# Antibody Fv design against KhpA

KhpA is an RNA-binding protein. The version used here came from an unclassified member of the Elusimicrobiota, and the sequence may cover only one domain of it.

Target sequence: MKELVEYIVKSLVDNSKEVNISIDDSEIGKVIKIKVDDSDKGRIIGKQGKIIKAIRQVVAAAATKKNEKYRVEVLE

Starting Fv: VH: EVQLVQSGGDLVQPGGSLRLSCAVSGFKVEYRHITWVRQAPGRGLEWVSLIYNDGDTKYADSVKGRFTISRDNSKNTLYLQMNSLRVEDTAVYYCARLGVGGYTGESSDYWGQGTLVTVSS VL: DIQMTQSPSALSASVGDRVTITCQASQDIEEDLNWYQQKPGKAPKLLIYDASRLKTGVPSRFSGGGSGTDFTFTISSLQPEDIATYYCHQSYDDPTTFGQGTKVELK

Co-folded model of the target and the binder:
């Protein structure tokens, strides 16, 4: 899961070297935390959130195949 | 620290024009999606306009053709040019930065202090 | 447009009480629901996004839940500084829209 999200995010941003993906366990399940350069934050969200929604949909599809539940967060 | 500092509110007559300013610090205005939201006296909140990081814009139907959102990246400042003002445009106007969370990323995580626009004859 | 209906419009509660506010959307908005606190003369402050996610720095006595059309906002133990008007906000579709607000007062 981490490698999948990292590949997608690095393909979308200008500053791929600043991309960091971590996965934490929390009370609500597994959380994918996406860190990107400040100049890429608008880009990773996209208009009407379409980019971050698409990332969440890919994660949801992959998580269903493994019978897992993930949440996706972009870090400030 | 993230801050949005507003100016430009005034009393104007119907049909008049006014430009609101929102000077931002702690981030570059072109890195994020930024919005205008208004609140008529004693009323709730109403979305007005949005500028995306790439410069594309959107407007509420009630203001299309009369209001223009823009920014000056060198001054790190967002603007709302309001033309053909009506009494129903009377409100406190807020600028706000869209967050990175939520399904659409359109939650407003930092707000300016607000500026009053009064349109009366 | 998506209509957001809050209940109640106003409430009175004592310090330490559990406070619950509900918000109903006129159509399915998934989890794309935000909660704001607004004190008189001040800008709104984001408390909760994505229906249930606390913004960093928001006290844990605040919580949110729900999905689809029915959402809740809860203050587990009301404090004097929580006296404010609370708004729900859908960010699912344009134009994004707000509930009419719920004024929370001390008894």
């Amino acid at each position: 899961m981490k490698e999948l999200v990292e590949y997608i995010v690095k393909s979308l941003v200008d500053n791929s070297k600043e991309v960091n993906i971590s996965i934490d366990d929390s009370e609500i399940g597994k959380v994918i935390k996406i860190k990107v350069d400040d100049s890429d934050k608008g880009r990773i969200i996209g208009k009407q959130g379409k980019i971050i929604k698409a990332i969440r949909q890919v994660v949801a599809a992959a998580a269903t195949k493994k019978n897992e539940k993930y949440r996706v967060e972009v870090l400030e | 620290e993230v801050q949005l500092v507003q100016s430009g509110g005034d009393l104007v007559q119907p049909g008049g024009s006014l430009r609101l300013s929102c000077a931002v610090s702690g981030f570059k205005v072109e890195y994020r999606h930024i919005t205008w939201v208004r609140q008529a006296p004693g009323r709730g909140l109403e979305w007005v306009s949005l500028i995306y990081n790439d410069g594309d814009t959107k407007y509420a139907d009630s203001v299309k053709g009369r209001f223009t959102i823009s920014r000056d990246n060198s001054k790190n400042t967002l603007y709302l040019q309001m033309n053909s003002l009506r009494v129903e445009d009377t409100a406190v106007y807020y600028c706000a930065r869209l967050g990175v969370g939520g399904y659409t990323g359109e939650s407003s995580d930092y707000w300016g202090q607000g500026t009053l626009v009064t349109v009366s004859s | 447009d998506i209509q957001m209906t809050q209940s109640p419009s106003a409430l009175s509660a004592s310090v330490g009480d559990r406070v619950t506010i509900t918000c109903q959307a006129s159509q399915d908005i998934e989890e794309d629901l935000n909660w704001y606190q607004q004190k008189p003369g001040k800008a709104p402050k984001l408390l909760i996004y994505d229906a249930s996610r606390l913004k960093t720095g928001v006290p844990s006595r605040f919580s949110g839940g729900g999905s689809g059309t029915d959402f809740t906002f809860t203050i587990s133990s009301l404090q004097p500084e929580d006296i404010a008007t609370y708004y729900c906000h859908q960010s699912y579709d344009d134009p994004t829209t707000f509930g009419q607000g719920t004024k929370v007062e001390l008894k």

The site on the target was rich in positive charge. It included helical residues D38, S39, K41, G42, R43, I45, I52, K53 and R56, the loop from G46 to G49, strand residues R71 and V74, and the chain's end at L75 and E76. The starting Fv met it mainly through the heavy-chain CDR loops. Residues are numbered sequentially along each chain, without an antibody numbering scheme.

All structures and effects described here were model predictions, and none was checked by experiment. Each round mutated the parent, meaning the best design up to that point, and was compared with it.

## Round 1: heavy-chain Y103R

Predicted affinity rose with heavy-chain Y103R, in CDR-H3. The tyrosine had packed against target K53 and hydrogen-bonded through its backbone to target R56. Arginine kept the backbone bond and gave up the packing. The contacts did not explain the gain, especially with a positive side chain arriving near positive target residues. The mutant became the parent.

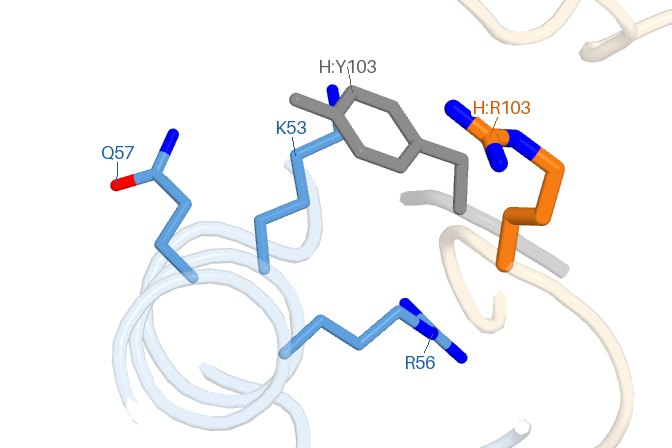
Heavy-chain Y103R near target K53, R56 and Q57, with the old side chain in gray, the new one in orange and target residues in blue. The close-ups each come from a single predicted structure, whose polar contacts are dashed; the text counts only contacts that most of the models share.

## Round 2: heavy-chain Y31N

Heavy-chain Y31N, in CDR-H1, lowered predicted affinity and was dropped. Like tyrosine, asparagine lay against target D38 and S39 and made a backbone-to-backbone hydrogen bond with target G42. With the same partners retained, the cause was unclear, though the broad aromatic ring may have covered this helical surface better than a small amide.

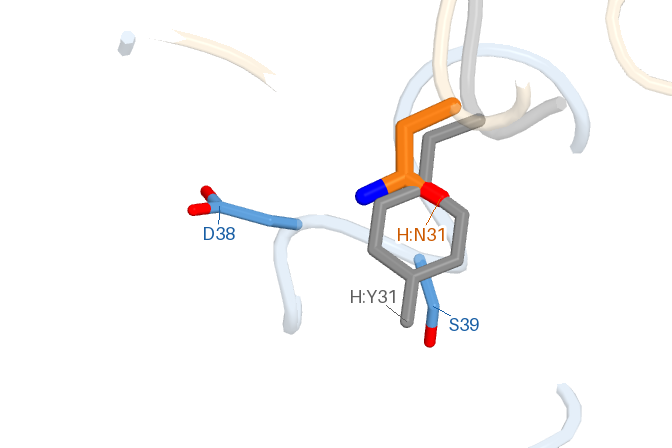
Heavy-chain Y31N beside target D38 and S39.

## Round 3: heavy-chain G99P and V100L

Together, heavy-chain G99P and V100L in CDR-H3 had a negative predicted effect. The glycine had only grazed target E76, and proline made no lasting contact. The valine had nestled among target K41, I45, V74 and E76, with a backbone hydrogen bond to E76, whereas leucine merely brushed I45.

The Fv shifted, and although CDR-L3 gained hydrogen bonds, heavy-chain R32 lost its salt bridge to target E76 and heavy-chain R103 its bond to target R56. Proline restricts the backbone far more than glycine and may have reshaped the loop, but this round could not separate the mutations. Neither was kept.

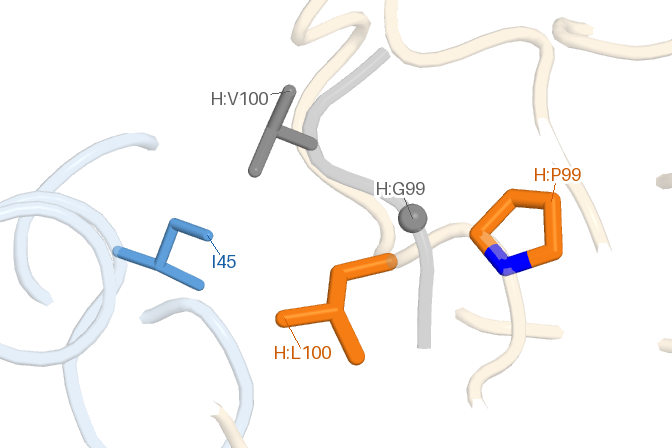
Heavy-chain G99P and V100L near target I45, with the old binder laid onto the new pose.

## Round 4: heavy-chain G101W

Predicted affinity was essentially unchanged by heavy-chain G101W, in CDR-H3. Glycine had no stable contact, while tryptophan packed against target E76 and hydrogen-bonded to it. Meanwhile, light-chain R53 traded its salt bridge with target E73 for packing on target R71. The gains and losses may have cancelled, and the parent was retained.

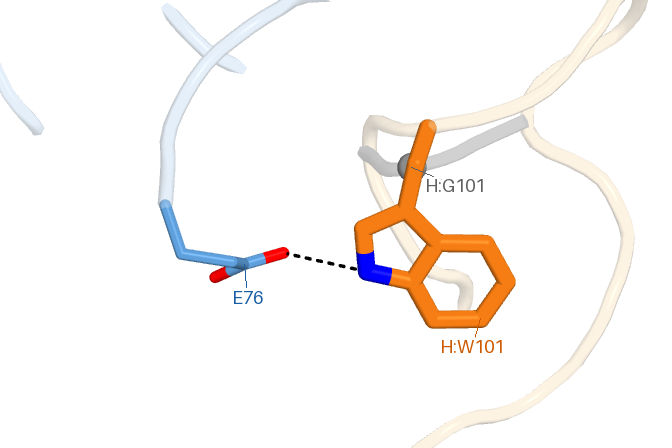
Heavy-chain G101W next to target E76.

## Round 5: heavy-chain H33Y and light-chain R53F

Combining heavy-chain H33Y in CDR-H1 with light-chain R53F in CDR-L2 was expected to reduce affinity. The histidine had rested on target G42 and hydrogen-bonded to the backbone of G46. Tyrosine packed on both and bonded to the target backbone at G42, G46 and K47, but heavy-chain Y31 lost its backbone bond to G42.

In the light chain, phenylalanine packed on target I28 and R71, removing a like-charge pairing with R71 but also the salt bridge to target E73. Either lost bond could have outweighed the new contacts. Both mutations were discarded.

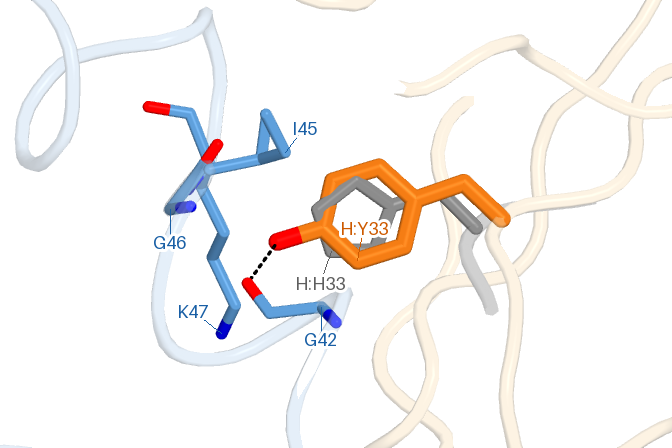
Heavy-chain H33Y with target G42, I45, G46 and K47.

## Round 6: heavy-chain R97S and light-chain D94E

Predicted affinity fell with heavy-chain R97S in CDR-H3 and light-chain D94E in CDR-L3. Serine, short and uncharged, could not replace the arginine's salt bridge to target E76. The light-chain glutamate still packed on target Q48, as aspartate had, with its hydrogen bond now going to that residue's backbone.

The pose moved. Heavy-chain Y110 reached target E76 and heavy-chain R32 paired with target D38, but heavy-chain V100 came away from target K41, I45 and V74. Losing the salt bridge plausibly contributed, although neither mutation was tested alone. The parent stood.

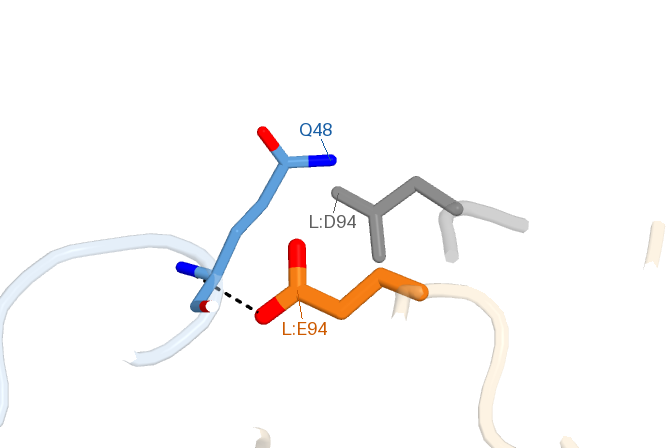
Light-chain D94E beside target Q48.

## Round 7: light-chain D93N

Light-chain D93N, in CDR-L3, had a neutral predicted effect and was not adopted. Aspartate had made only glancing contact with target Q48, and asparagine made none that persisted. Light-chain R53 gained packing on target R71. The charge at this peripheral position appeared to matter little.

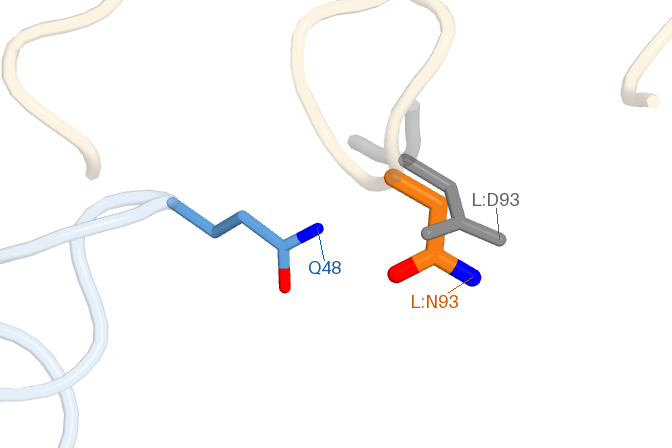
Light-chain D93N near target Q48.

## Round 8: heavy-chain Y52E

With heavy-chain Y52E, in CDR-H2, predicted affinity fell sharply. Tyrosine had packed on target K47, and glutamate did so too while adding a salt bridge. However, heavy-chain D56 stopped packing on K47, and heavy-chain E106 lost a hydrogen bond to the backbone of target Q48.

Heavy-chain D54 and D56 already paired with that lysine in the parent. Another acid may have crowded them with negative charge while removing a ring that supported the lysine's hydrocarbon stem. The tyrosine stayed.

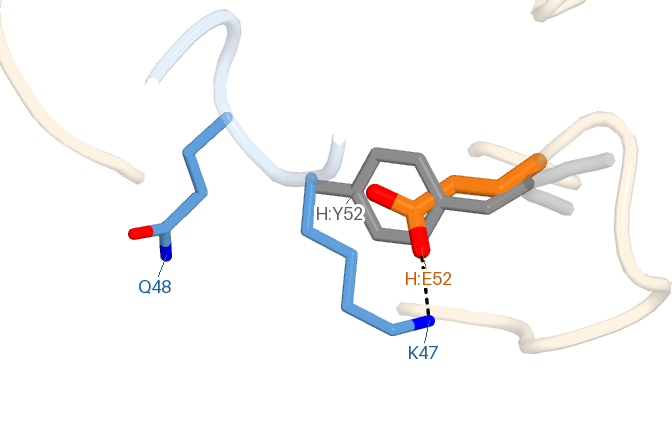
Heavy-chain Y52E with target K47 and Q48.

## Round 9: heavy-chain N53D and G105T

The predicted effect of heavy-chain N53D in CDR-H2 with G105T in CDR-H3 was negative. Aspartate kept the asparagine's packing on target G42 and added a hydrogen bond to the backbone of target R43. Threonine lost the glycine's faint contact with target I45. These small changes did not account for the decline, though extra charge in an acidic loop or reduced CDR-H3 flexibility might have. The pair was set aside.

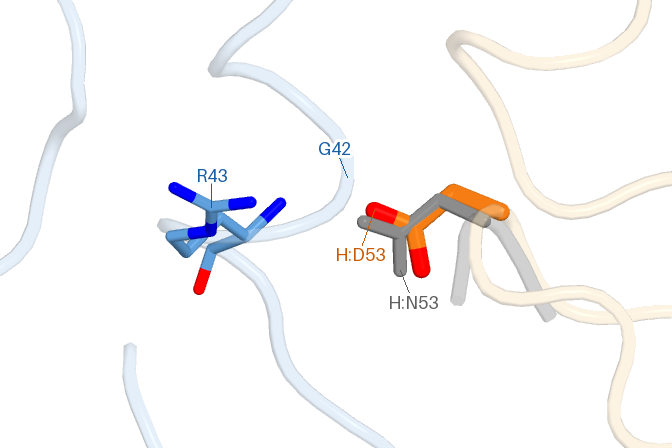
Heavy-chain N53D beside target G42 and R43.

## Round 10: heavy-chain Y31R and K58L

Heavy-chain Y31R in CDR-H1 and K58L in CDR-H2 left predicted affinity much lower. Arginine still lay on target D38 and S39, but formed no salt bridge and lacked the tyrosine's backbone bond to target G42. Leucine lost the lysine's marginal contact with target Q48, while light-chain Y92 gained a backbone bond to target K53.

As in round 2, the result was consistent with a preference for tyrosine at heavy-chain position 31, although K58L may have shared the cost. Neither was carried forward.

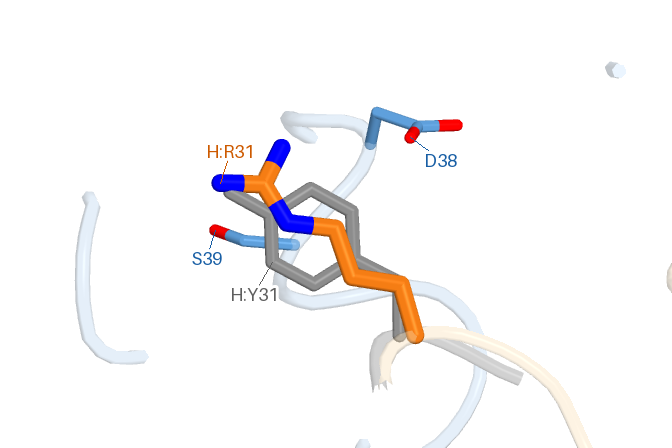
Heavy-chain Y31R with target D38 and S39.

## Round 11: heavy-chain Y52I

Heavy-chain Y52I, in CDR-H2, was expected to reduce affinity, and the parent remained in place. Isoleucine still packed on target K47, but heavy-chain D54 lost its salt bridge to that lysine. The hydrogen bond from heavy-chain H33 also moved from the backbone of target G46 to that of G42. Both replacements of this tyrosine disturbed neighbouring contacts, suggesting that its flat ring helped organize the surface around the target loop.

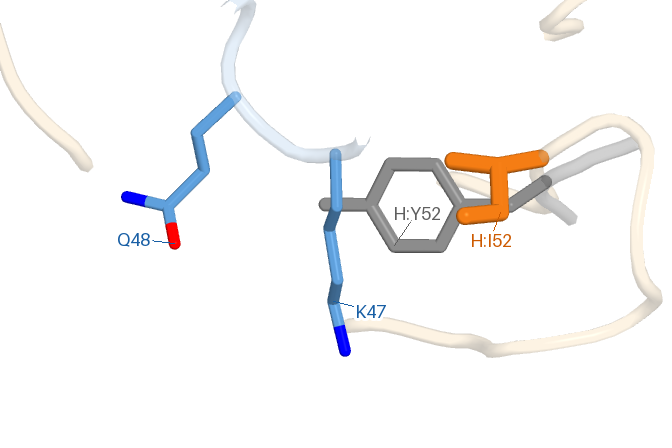
Heavy-chain Y52I near target K47 and Q48.

## Round 12: heavy-chain R97K and G102D

Predicted affinity was lower with heavy-chain R97K and G102D, both in CDR-H3. Lysine preserved the arginine's salt bridge to target E76. Aspartate lost the glycine's backbone bond to target R56, packing instead on target I45 and sitting close to the like charge of E76.

The pose shifted, and heavy-chain V100 again lost target K41, I45 and V74. An acid seemed poorly suited to this partly hydrophobic spot, but its effect was not separated from the lysine's. Both were dropped.

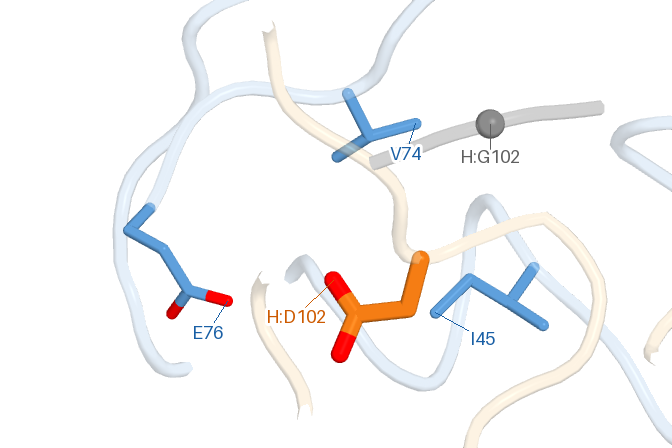
Heavy-chain G102D near target I45, V74 and E76, with the old binder laid onto the new pose.

## Round 13: light-chain D32F

Light-chain D32F, in CDR-L1, had a negative predicted effect and was not kept. Phenylalanine packed on target K53, which aspartate had scarcely reached, and heavy-chain E106 gained a hydrogen bond to the backbone of target G49. The added contacts did not explain the decline. Removing a negative charge near a basic surface was one possible cost.

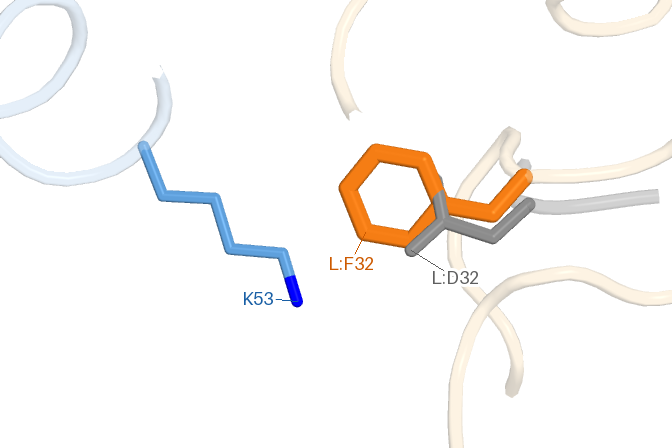
Light-chain D32F beside target K53.

## Round 14: heavy-chain V100L and light-chain Y92D

Heavy-chain V100L in CDR-H3 and light-chain Y92D in CDR-L3 were together expected to enhance affinity. Leucine kept the valine's packing on target K41, I45, V74 and E76, though not its backbone bond to E76. Aspartate made no lasting contact where the tyrosine had brushed target K53. Elsewhere, heavy-chain R32 was no longer close to the like charge of target K41, light-chain R53 packed on target R71, and heavy-chain T104 left target K53.

Leucine may have filled the patch better, or aspartate may have complemented the basic surface from a distance, so neither could be credited alone. The seated leucine did suggest that proline had contributed to the displacement in round 3. This double mutant became the parent.

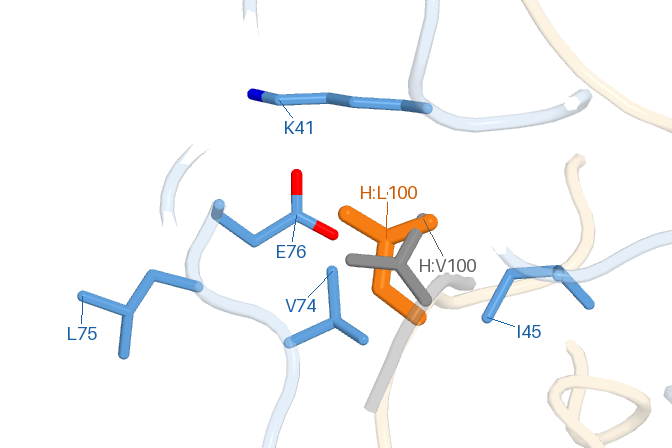
Heavy-chain V100L among target K41, I45, V74, L75 and E76.

## Round 15: heavy-chain H33W and G101W

Predicted affinity fell steeply with heavy-chain H33W in CDR-H1 and G101W in CDR-H3. The tryptophan at position 33 spread over target G42, I45, G46 and K47 but lacked the histidine's hydrogen bond to G46. The one at position 101 packed on target E76, where glycine had made no stable contact.

Heavy-chain Y31 lost its backbone bond to target G42, and heavy-chain N53 its packing there. Heavy-chain R32 switched its salt bridge from target E76 to D38, and like charges met at target K41 and R56. Since G101W alone had been neutral on an earlier parent, excess bulk at position 33 was the likelier cause. The parent was retained.

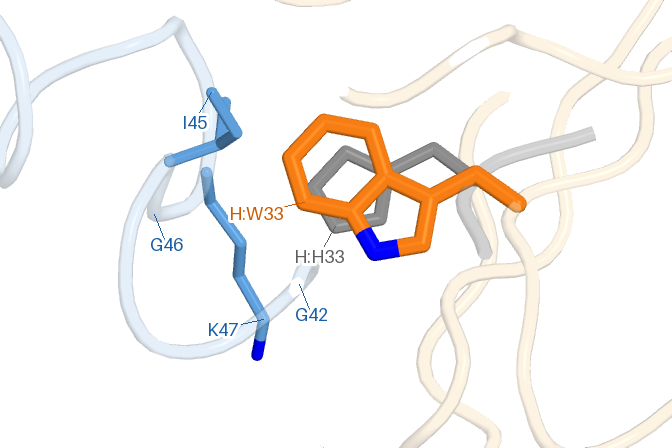
Heavy-chain H33W with target G42, I45, G46 and K47.

## The best design

The best design came from round 14 and carried heavy-chain Y103R and V100L with light-chain Y92D. Its predicted affinity was much higher than that of the starting Fv, and its interface was modelled with moderate confidence.

Final Fv: VH: EVQLVQSGGDLVQPGGSLRLSCAVSGFKVEYRHITWVRQAPGRGLEWVSLIYNDGDTKYADSVKGRFTISRDNSKNTLYLQMNSLRVEDTAVYYCARLGLGGRTGESSDYWGQGTLVTVSS VL: DIQMTQSPSALSASVGDRVTITCQASQDIEEDLNWYQQKPGKAPKLLIYDASRLKTGVPSRFSGGGSGTDFTFTISSLQPEDIATYYCHQSDDDPTTFGQGTKVELK

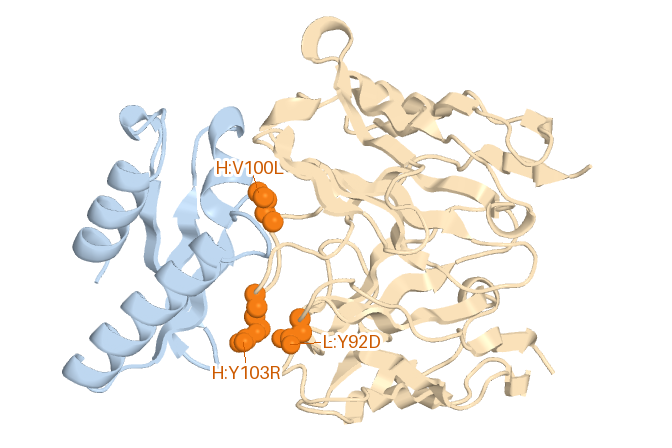
The final complex, with the target in pale blue, the binder in pale orange and side chains that differ from the start as orange spheres.

## What the predictions favored

The predictions favored an aliphatic side chain at heavy-chain position 100, seated among target K41, I45, V74 and E76. Every round that shifted the pose and loosened this packing lowered predicted affinity. Around it, heavy-chain R32 and R97 paired with target E76, while the backbones of heavy-chain G102 and R103 bonded to target R56. Arginine was preferred to tyrosine at position 103 for reasons that remained unclear.

Along target D38 to G46, the preferred heavy-chain residues were tyrosine at 31 and a compact, hydrogen-bonding histidine at 33. Target K47 was best met by the ring of heavy-chain Y52 together with the acids at heavy-chain 54 and 56. Heavy-chain E106 and light-chain D94 covered target Q48.

The changes to avoid were replacement of heavy-chain Y31 or Y52 and, less certainly because they came in pairs, larger rings at heavy-chain 33, loss of the positive charge at 97, and substitution of the CDR-H3 glycines at 99, 102 and 105. Extra contacts often brought no predicted benefit, particularly when they came at the expense of existing bonds to the target.